Q: How can an antibody grip a surface that mixes greasy helices with charged loops, when every polar group it buries must give up water? The target is a nuclear transport factor 2 family protein from Phenylobacterium sp.

Target sequence: MPSQDDTRLTLERYAAAWLKGDLPTLSALYADDIVFTYLGQHGLAGRHEGKPRALAALAEFTRRTGRRLKAVTDVMAGPNLGALVVREAMGPDAVEVTRVLVYTVRGGLMRTCTIYDEDPALIDRLVGDKPL

Starting antibody Fv, numbered sequentially along each chain: VH: QVQLQQSDAELVKPGASVKISCKASGYTFTNDEAHWAKQKPEQGLEWIGYILIDDGSTKYNEKFKGKATLTADKSSSTAYMQLNSLTSEDSAVYFCKRDDIDHWGQGTTLTVSS VL: DIQMTQSPASLSVSVGETVTITCRASENIQFDLAWYQQKQGKSPQLLVYAIGFLADGVPSRFSGSGSGTQYSLKINSLQSEDFGSYYCQHDGGYPWTFGGGTRLEIK

Backbone model:
Amino acid sequence: MPSQDDTRLTLERYAAAWLKGDLPTLSALYADDIVFTYLGQHGLAGRHEGKPRALAALAEFTRRTGRRLKAVTDVMAGPNLGALVVREAMGPDAVEVTRVLVYTVRGGLMRTCTIYDEDPALIDRLVGDKPL
Amino acid sequence: QVQLQQSDAELVKPGASVKISCKASGYTFTNDEAHWAKQKPEQGLEWIGYILIDDGSTKYNEKFKGKATLTADKSSSTAYMQLNSLTSEDSAVYFCKRDDIDHWGQGTTLTVSS
Amino acid sequence: DIQMTQSPASLSVSVGETVTITCRASENIQFDLAWYQQKQGKSPQLLVYAIGFLADGVPSRFSGSGSGTQYSLKINSLQSEDFGSYYCQHDGGYPWTFGGGTRLEIK
């Protein structure tokens, strides 16, 4: 049975990899069948199924928004579900926003990620309408 | 199809000003950023700044404040960069990049000679 | 401002060789690292964004890697069309900053 300690460790490893730009570790923590879901009304919104597509969507989001992780303010972990609460700087003016990333975790791997934004209108504007 | 066309090479005297253009064609953009960069021969690129085509808002590298002035004409999808008080240090190739299409213009060579 | 230190400045190699170009950032830039190719007399062309993601149409012989402050572009089995200059770029905030470039020449 998964435990909240195992889920917490997985999220902590992911957060550390994110902070230092450790793409190999970040990628290794994704399940092959991971599903990333962006909410909002922009070109990257919706479900991105499978590791190659999820990583491509993540890279495009990063490039379009210029996002920079400033802090991981909380790591929340249950036995199968966890969340990262983060502060990120976005766009050319480095506007800081809170984001909540909710994951399902099984076997030390992330299976789904849904991303909740404090300011969805800002994200929509920065990402634009161009699909992946 | 989608093209970025910059204005022709310029040969100018020290102390003059020049205005370089960058026109996008073949696509209508929303929230289009036009970035400018300087490249001296056999050297790296330096970012000058950008302008949002739609509303004319700008951001400059501190190094180029007072040297460069960015403007835009939304109706023609054209960005402009004016360079003032030219010296030989301004001789370079200048590129525009339209961020929405992730393309660079062909470059505009500026030669400042006495 | 973030400084990008690129090495080597030039490299003479033969078709079929594998080359590695390196770039050091003055501070952690997370994923905000791109690579450009520039042929003589032409504009830069994006090769790699977000450390290791190939731009559209870029052959798989190109790969990017790195984390924190140390980054690399690798070209496996060099082809004749790969000769030119290469630049790394920090693109996560302003000002954008570029490495000094690497000129890749035929031996």

A: It needs matching shapes and new partners for buried polar groups. All structures and binding outcomes here are computed, not measured. Each trial is compared with the parent sequence, the best design so far.

Q: How does binding shift, if at all, with light-chain glutamine 30 to phenylalanine?

A: Predicted binding falls sharply. Gln30 rests against the target's Leu19 and Leu69 and hydrogen-bonds to both backbones. A phenyl ring cannot make those bonds, which may be why no reliable pose emerges.

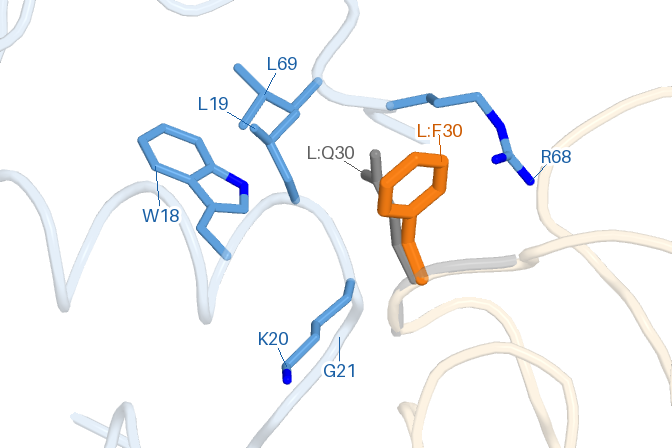
Light-chain glutamine 30 to phenylalanine, overlaid on the parent pose near target Leu19 and Leu69, with the old side chain gray, the new orange and target residues blue. Dashes in these pictures mark polar contacts in a single prediction; the description keeps to bonds found in a majority of the models.

Q: Does swapping light-chain asparagine 28 to tryptophan lose affinity?

A: Yes, a large loss is predicted. Asn28 hydrogen-bonds to the target's Leu19 backbone and, through its own backbone, to Arg68, while touching Lys20. Tryptophan leaves the pose uncertain, and is probably too bulky here.

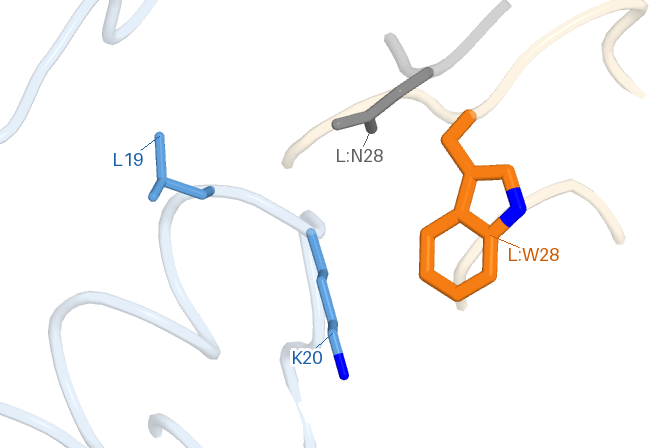
Light-chain asparagine 28 to tryptophan, beside target Leu19 and Lys20.

Q: Does heavy-chain glutamate 33 to lysine improve binding?

A: No, it is modelled as roughly neutral. Glu33 only grazes the target's Pro92 and lysine makes no lasting contact, so the charge seems to matter little.

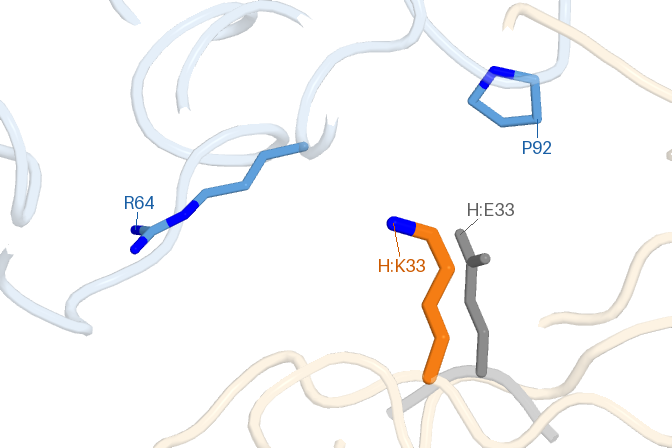
Heavy-chain glutamate 33 to lysine, with target Arg64 and Pro92.

Q: Which way, if any, does light-chain phenylalanine 53 to leucine move binding?

A: Predicted binding barely moves. Phe53 covers the target's Leu23, Leu55 and Ala59, while leucine keeps only Leu55. New heavy-chain contacts with target Pro92, Asp129 and Lys130 may compensate. The parent sequence stays.

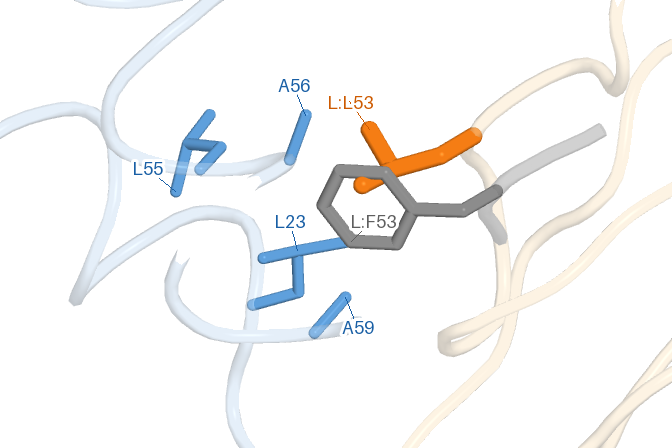
Light-chain phenylalanine 53 to leucine, facing target Leu23, Leu55 and Ala59.

Q: Is affinity lost with light-chain isoleucine 51 to histidine?

A: No, predicted affinity rises. Ile51, in CDR-L2, hardly reaches the target's Gly21. Histidine hydrogen-bonds to that backbone and lies against Leu23, so better reach plausibly helps. His51 enters the parent sequence.

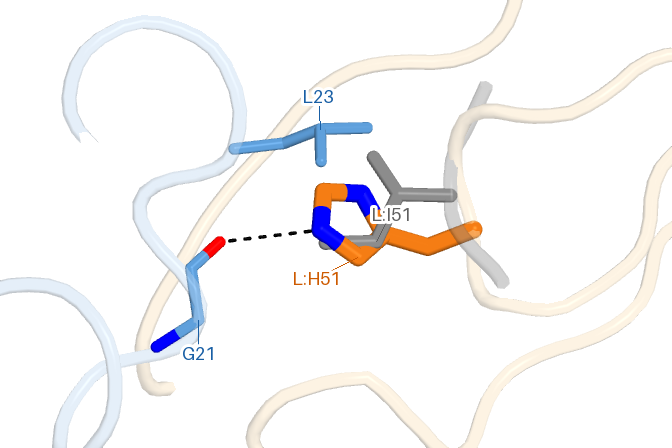
Light-chain isoleucine 51 to histidine, near target Gly21 and Leu23.

Q: Does light-chain glycine 92 to aspartate improve binding?

A: No, predicted binding is far worse. Gly92, in CDR-L3, skims the target's Gly66 and Arg68. Despite that nearby positive charge, aspartate yields no dependable pose. The loop may need glycine's small size or flexibility.

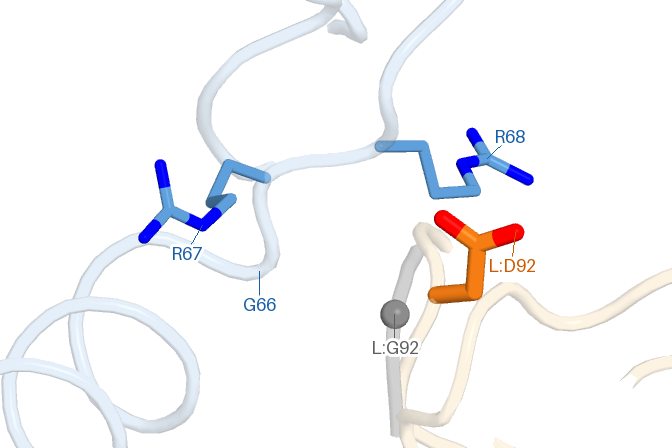
Light-chain glycine 92 to aspartate, overlaid on the parent pose by target Gly66, Arg67 and Arg68.

Q: How does binding respond to two heavy-chain swaps, phenylalanine 29 to tyrosine and aspartate 100 to tyrosine?

A: It shifts upward in the prediction. Tyr29 keeps phenylalanine's contacts with the target's Asp129 and Lys130 and adds Pro131. Asp100 only brushed Lys130, whereas Tyr100 lies against it and adds a hydrogen bond through its own backbone. Rings suit proline and lysine's hydrocarbon stem, though neither swap can be credited alone. Both are carried forward.

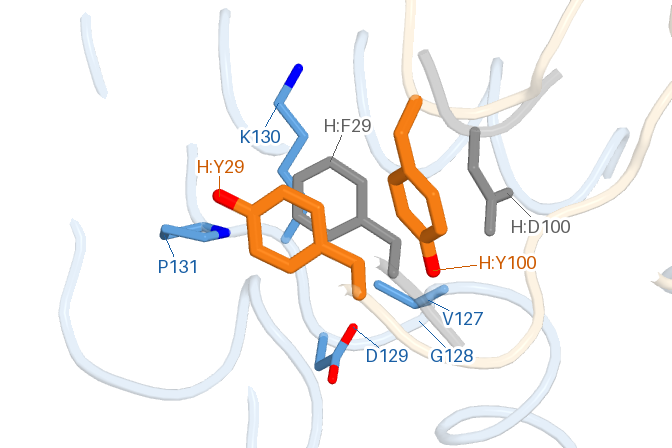
Heavy-chain phenylalanine 29 and aspartate 100, each to tyrosine, along target Asp129, Lys130 and Pro131.

Q: Does light-chain isoleucine 29 to aspartate cost affinity?

A: Yes, heavily, by prediction. Ile29 leans on the target's Arg68, and aspartate gains a salt bridge and a backbone hydrogen bond there. But light-chain Glu27, Gln30 and His90 all lose their contacts with that arginine, and heavy-chain Lys97 nears the like-charged target Arg63. The new bridge seems to displace more than it supplies.

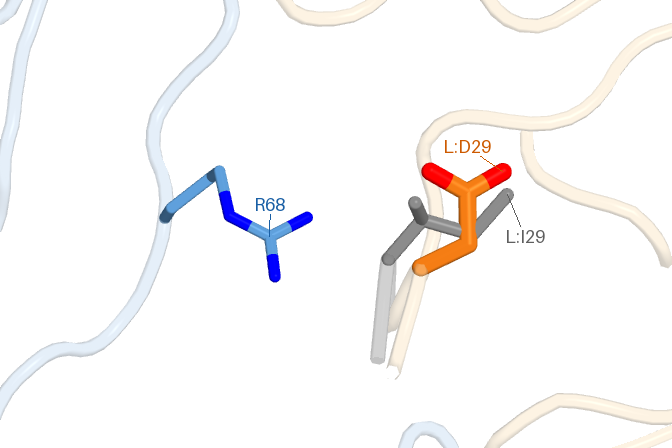
Light-chain isoleucine 29 to aspartate, beside target Arg68.

Q: Is binding improved by light-chain asparagine 28 to arginine?

A: No, it is predicted to be much weaker. Asparagine's hydrogen bonds to the target's Leu19 and Arg68 vanish, arginine scarcely meets Lys20 and Arg68, and neighboring light-chain residues let go of Arg68. As with tryptophan, a large side chain apparently cannot replace the short amide.

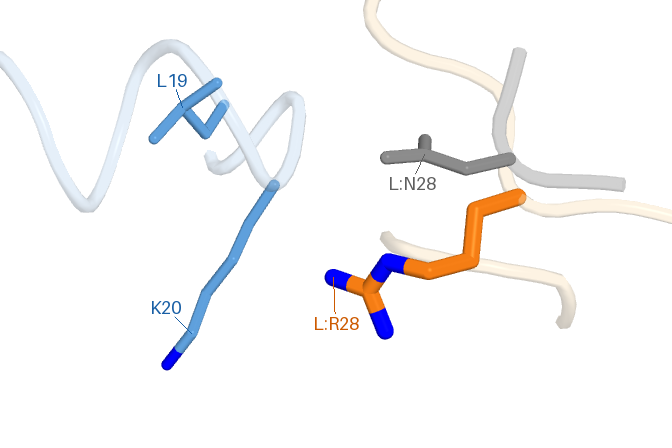
Light-chain asparagine 28 to arginine, near target Leu19 and Lys20.

Q: Does binding shift with light-chain phenylalanine 53 to histidine?

A: Not appreciably, in the prediction. Histidine gives up the target's Leu23 and Leu55, keeps Ala59 and adds Ala56, while light-chain Tyr49 gains a hydrogen bond to target Glu60. The position looks tolerant, and the parent sequence keeps Phe53.

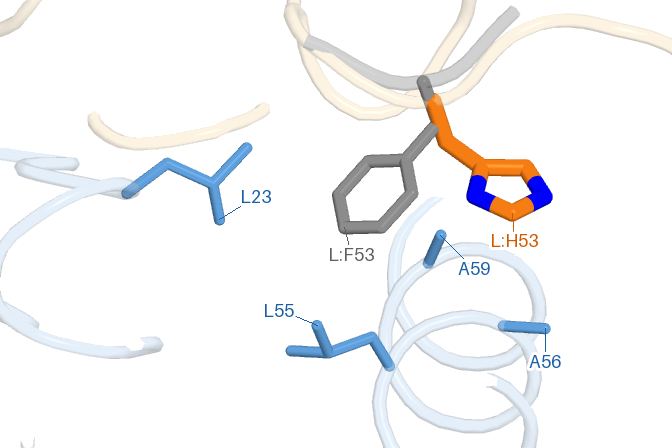
Light-chain phenylalanine 53 to histidine, facing target Leu23, Leu55, Ala56 and Ala59.

Q: On the current parent sequence, does light-chain glutamine 30 to phenylalanine lose affinity?

A: Yes, the predicted loss is again large. Gln30 now touches the target's Arg68 besides bonding to the Leu19 and Leu69 backbones. Phenylalanine gives no trustworthy pose, so gains elsewhere do not appear to cover for the missing amide.

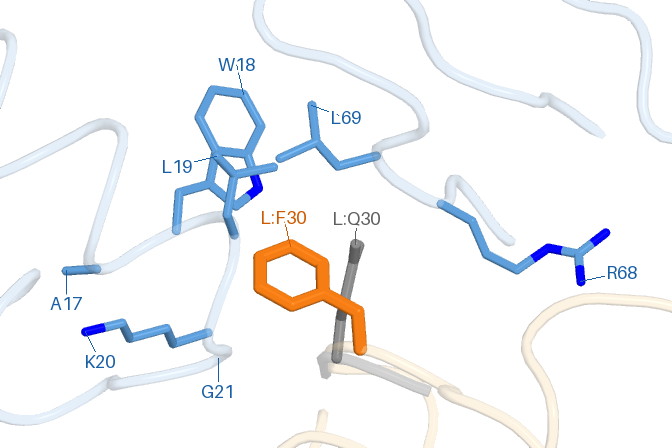
Light-chain glutamine 30 to phenylalanine, among target Leu19, Arg68 and Leu69.

Q: Does light-chain aspartate 32 to asparagine improve binding?

A: Yes, predicted binding improves. Aspartate's salt bridge with the target's Arg68 gives way to a hydrogen bond with the Arg67 backbone, and light-chain Asn28, Ile29 and His90 lose contacts with Arg68. The contacts alone do not explain the gain, though a neutral amide may be cheaper to bury. Asn32 joins the parent sequence.

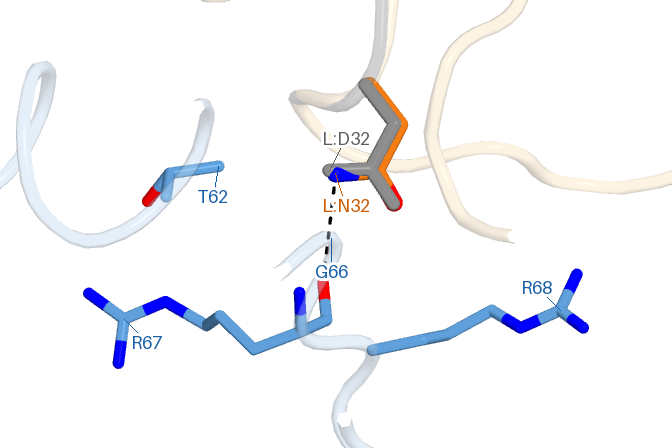
Light-chain aspartate 32 to asparagine, near target Arg67 and Arg68.

Q: What happens to binding with light-chain phenylalanine 31 to leucine plus glycine 93 to tyrosine?

A: It shifts downward in the prediction. Phe31 nestles among the target's Trp18, Gly21, Leu23 and Leu26, and leucine retains only Gly21. Tyr93 reaches target Arg68 and Ala94, where glycine merely skirted Gly66. Lost hydrophobic contact is a likely cause, but the swaps are not separated.

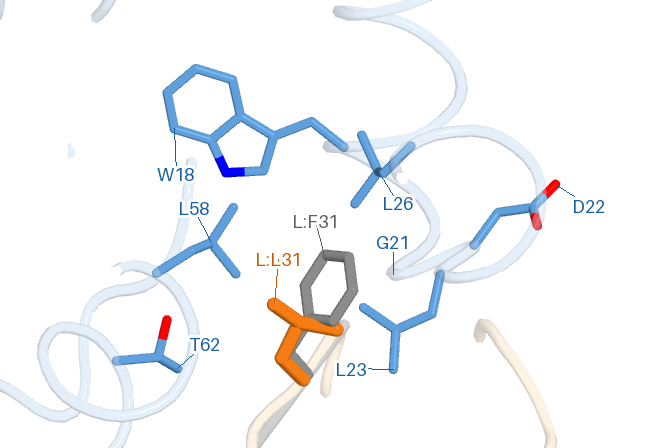
Light-chain phenylalanine 31 to leucine, among target Trp18, Gly21, Leu23 and Leu26.

Q: Is affinity lost with light-chain glutamine 30 to isoleucine together with alanine 50 to methionine?

A: Yes, predicted affinity drops steeply. Isoleucine touches the target's Trp18, Leu19 and Leu69 but lacks glutamine's hydrogen bonds. Methionine extends alanine's contact with target Ala59 to Leu58 and Thr62. Light-chain Asn28 also loses its bond to Leu19, and heavy-chain Asp102 its salt bridge with target Arg63. Extra greasy contact seems a poor trade for these, though either swap could be responsible.

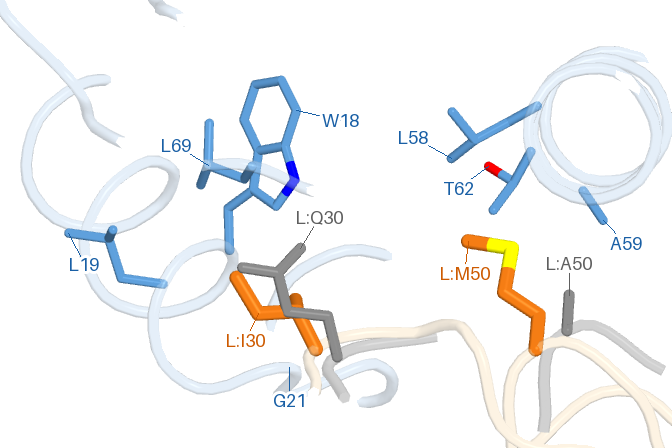
Light-chain glutamine 30 to isoleucine and alanine 50 to methionine, with target Leu19, Ala59, Thr62 and Leu69.

Q: Does light-chain histidine 51 to methionine improve binding?

A: No, it is computed to be about even. Methionine trades the hydrogen bond to the target's Gly21 backbone for contact with Leu23. That bond therefore looks dispensable if the side chain reaches the target another way. His51 stays.

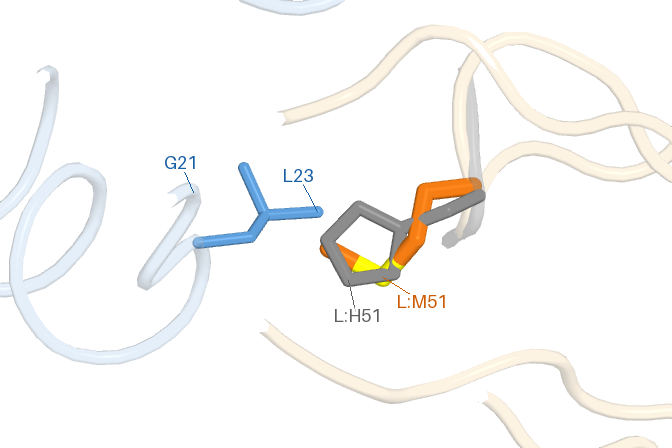
Light-chain histidine 51 to methionine, near target Gly21 and Leu23.

Q: How does binding shift, if at all, with light-chain phenylalanine 31 to glutamine?

A: Predicted binding falls a long way. The ring's contacts with the target's Trp18, Gly21, Leu23 and Leu26 give way to an unresolved pose. A polar amide is presumably a poor partner for this greasy patch, and the leucine variant hints that size matters too.

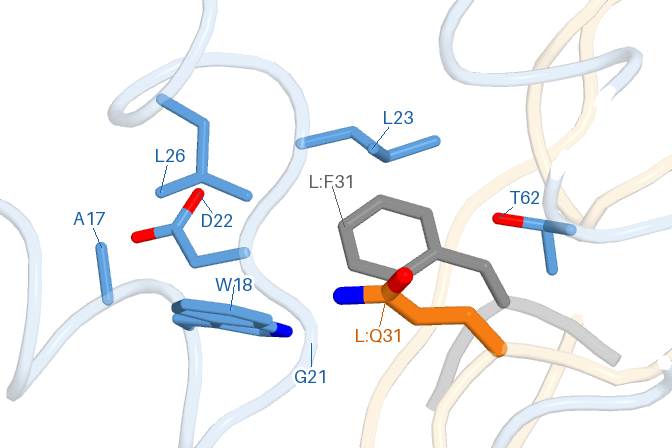
Light-chain phenylalanine 31 to glutamine, by target Trp18, Leu23 and Leu26.

Q: Does light-chain glutamine 30 to tryptophan, with glycine 93 to tyrosine, lose affinity?

A: Yes, a severe loss is predicted. Glutamine's bonds to the target's Leu19 and Leu69 disappear, and neither new ring finds a stable contact. The antibody changes pose, and heavy-chain Tyr50 and Lys59 leave target Pro92. This fits the other replacements of Gln30, although Tyr93 may contribute.

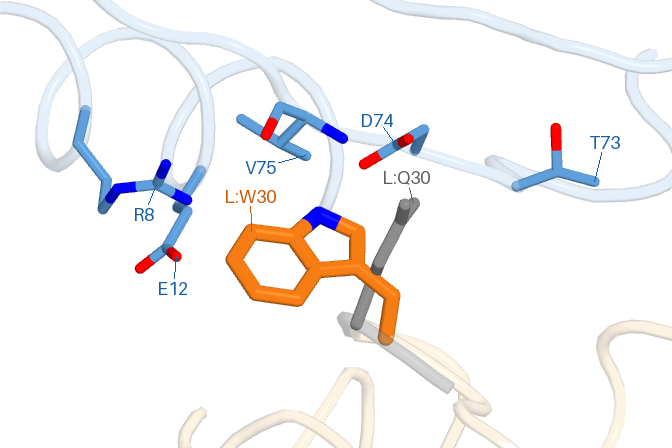
Light-chain glutamine 30 to tryptophan, with the parent overlaid on the new pose near target Arg8, Glu12 and Asp74.

Q: Which design comes out best overall?

A: The one carrying heavy-chain Tyr29 and Tyr100 with light-chain Asn32 and His51. It is predicted to bind far better than the start, and its modelled interface is confident.

Final sequence: VH: QVQLQQSDAELVKPGASVKISCKASGYTYTNDEAHWAKQKPEQGLEWIGYILIDDGSTKYNEKFKGKATLTADKSSSTAYMQLNSLTSEDSAVYFCKRDYIDHWGQGTTLTVSS VL: DIQMTQSPASLSVSVGETVTITCRASENIQFNLAWYQQKQGKSPQLLVYAHGFLADGVPSRFSGSGSGTQYSLKINSLQSEDFGSYYCQHDGGYPWTFGGGTRLEIK

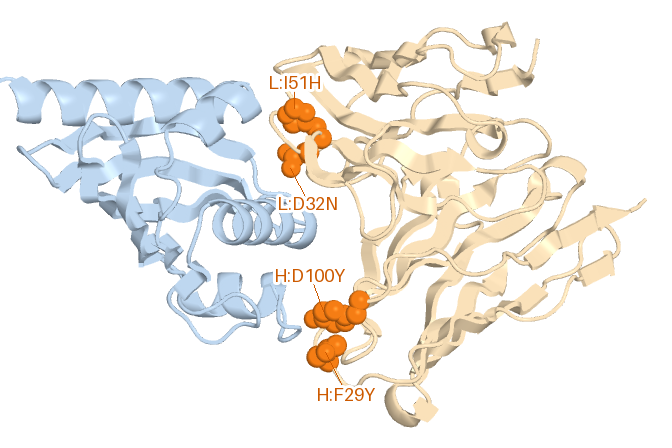
The final complex, with the target pale blue, the binder pale orange and side chains that differ from the start as orange spheres.

Q: What does this target want from a binder?

A: The predictions favor CDR-L1 as the anchor. Light-chain Asn28 and Gln30 supply amides for the target backbone at Leu19 and, for Gln30, Leu69. Phe31 sets an aromatic ring against target Trp18, Leu23 and Leu26, and neutral Asn32 meets the Arg67 backbone. Light-chain position 51 does well with histidine or methionine reaching toward target Gly21 or Leu23, while 53 accepts phenylalanine, leucine or histidine.

On the heavy chain, Tyr29 and Tyr100 are favored as a pair against the target loop from Asp129 to Pro131. Tyr50 and Lys59 cover target Pro92, and Asp102 pairs with Arg63.

The predictions argue against large residues at light-chain 28, hydrophobic replacements at 30 and losing the ring at 31. They also disfavor aspartate at light-chain 29, 32 or 92, however inviting the target's Arg68 looks as a salt-bridge partner.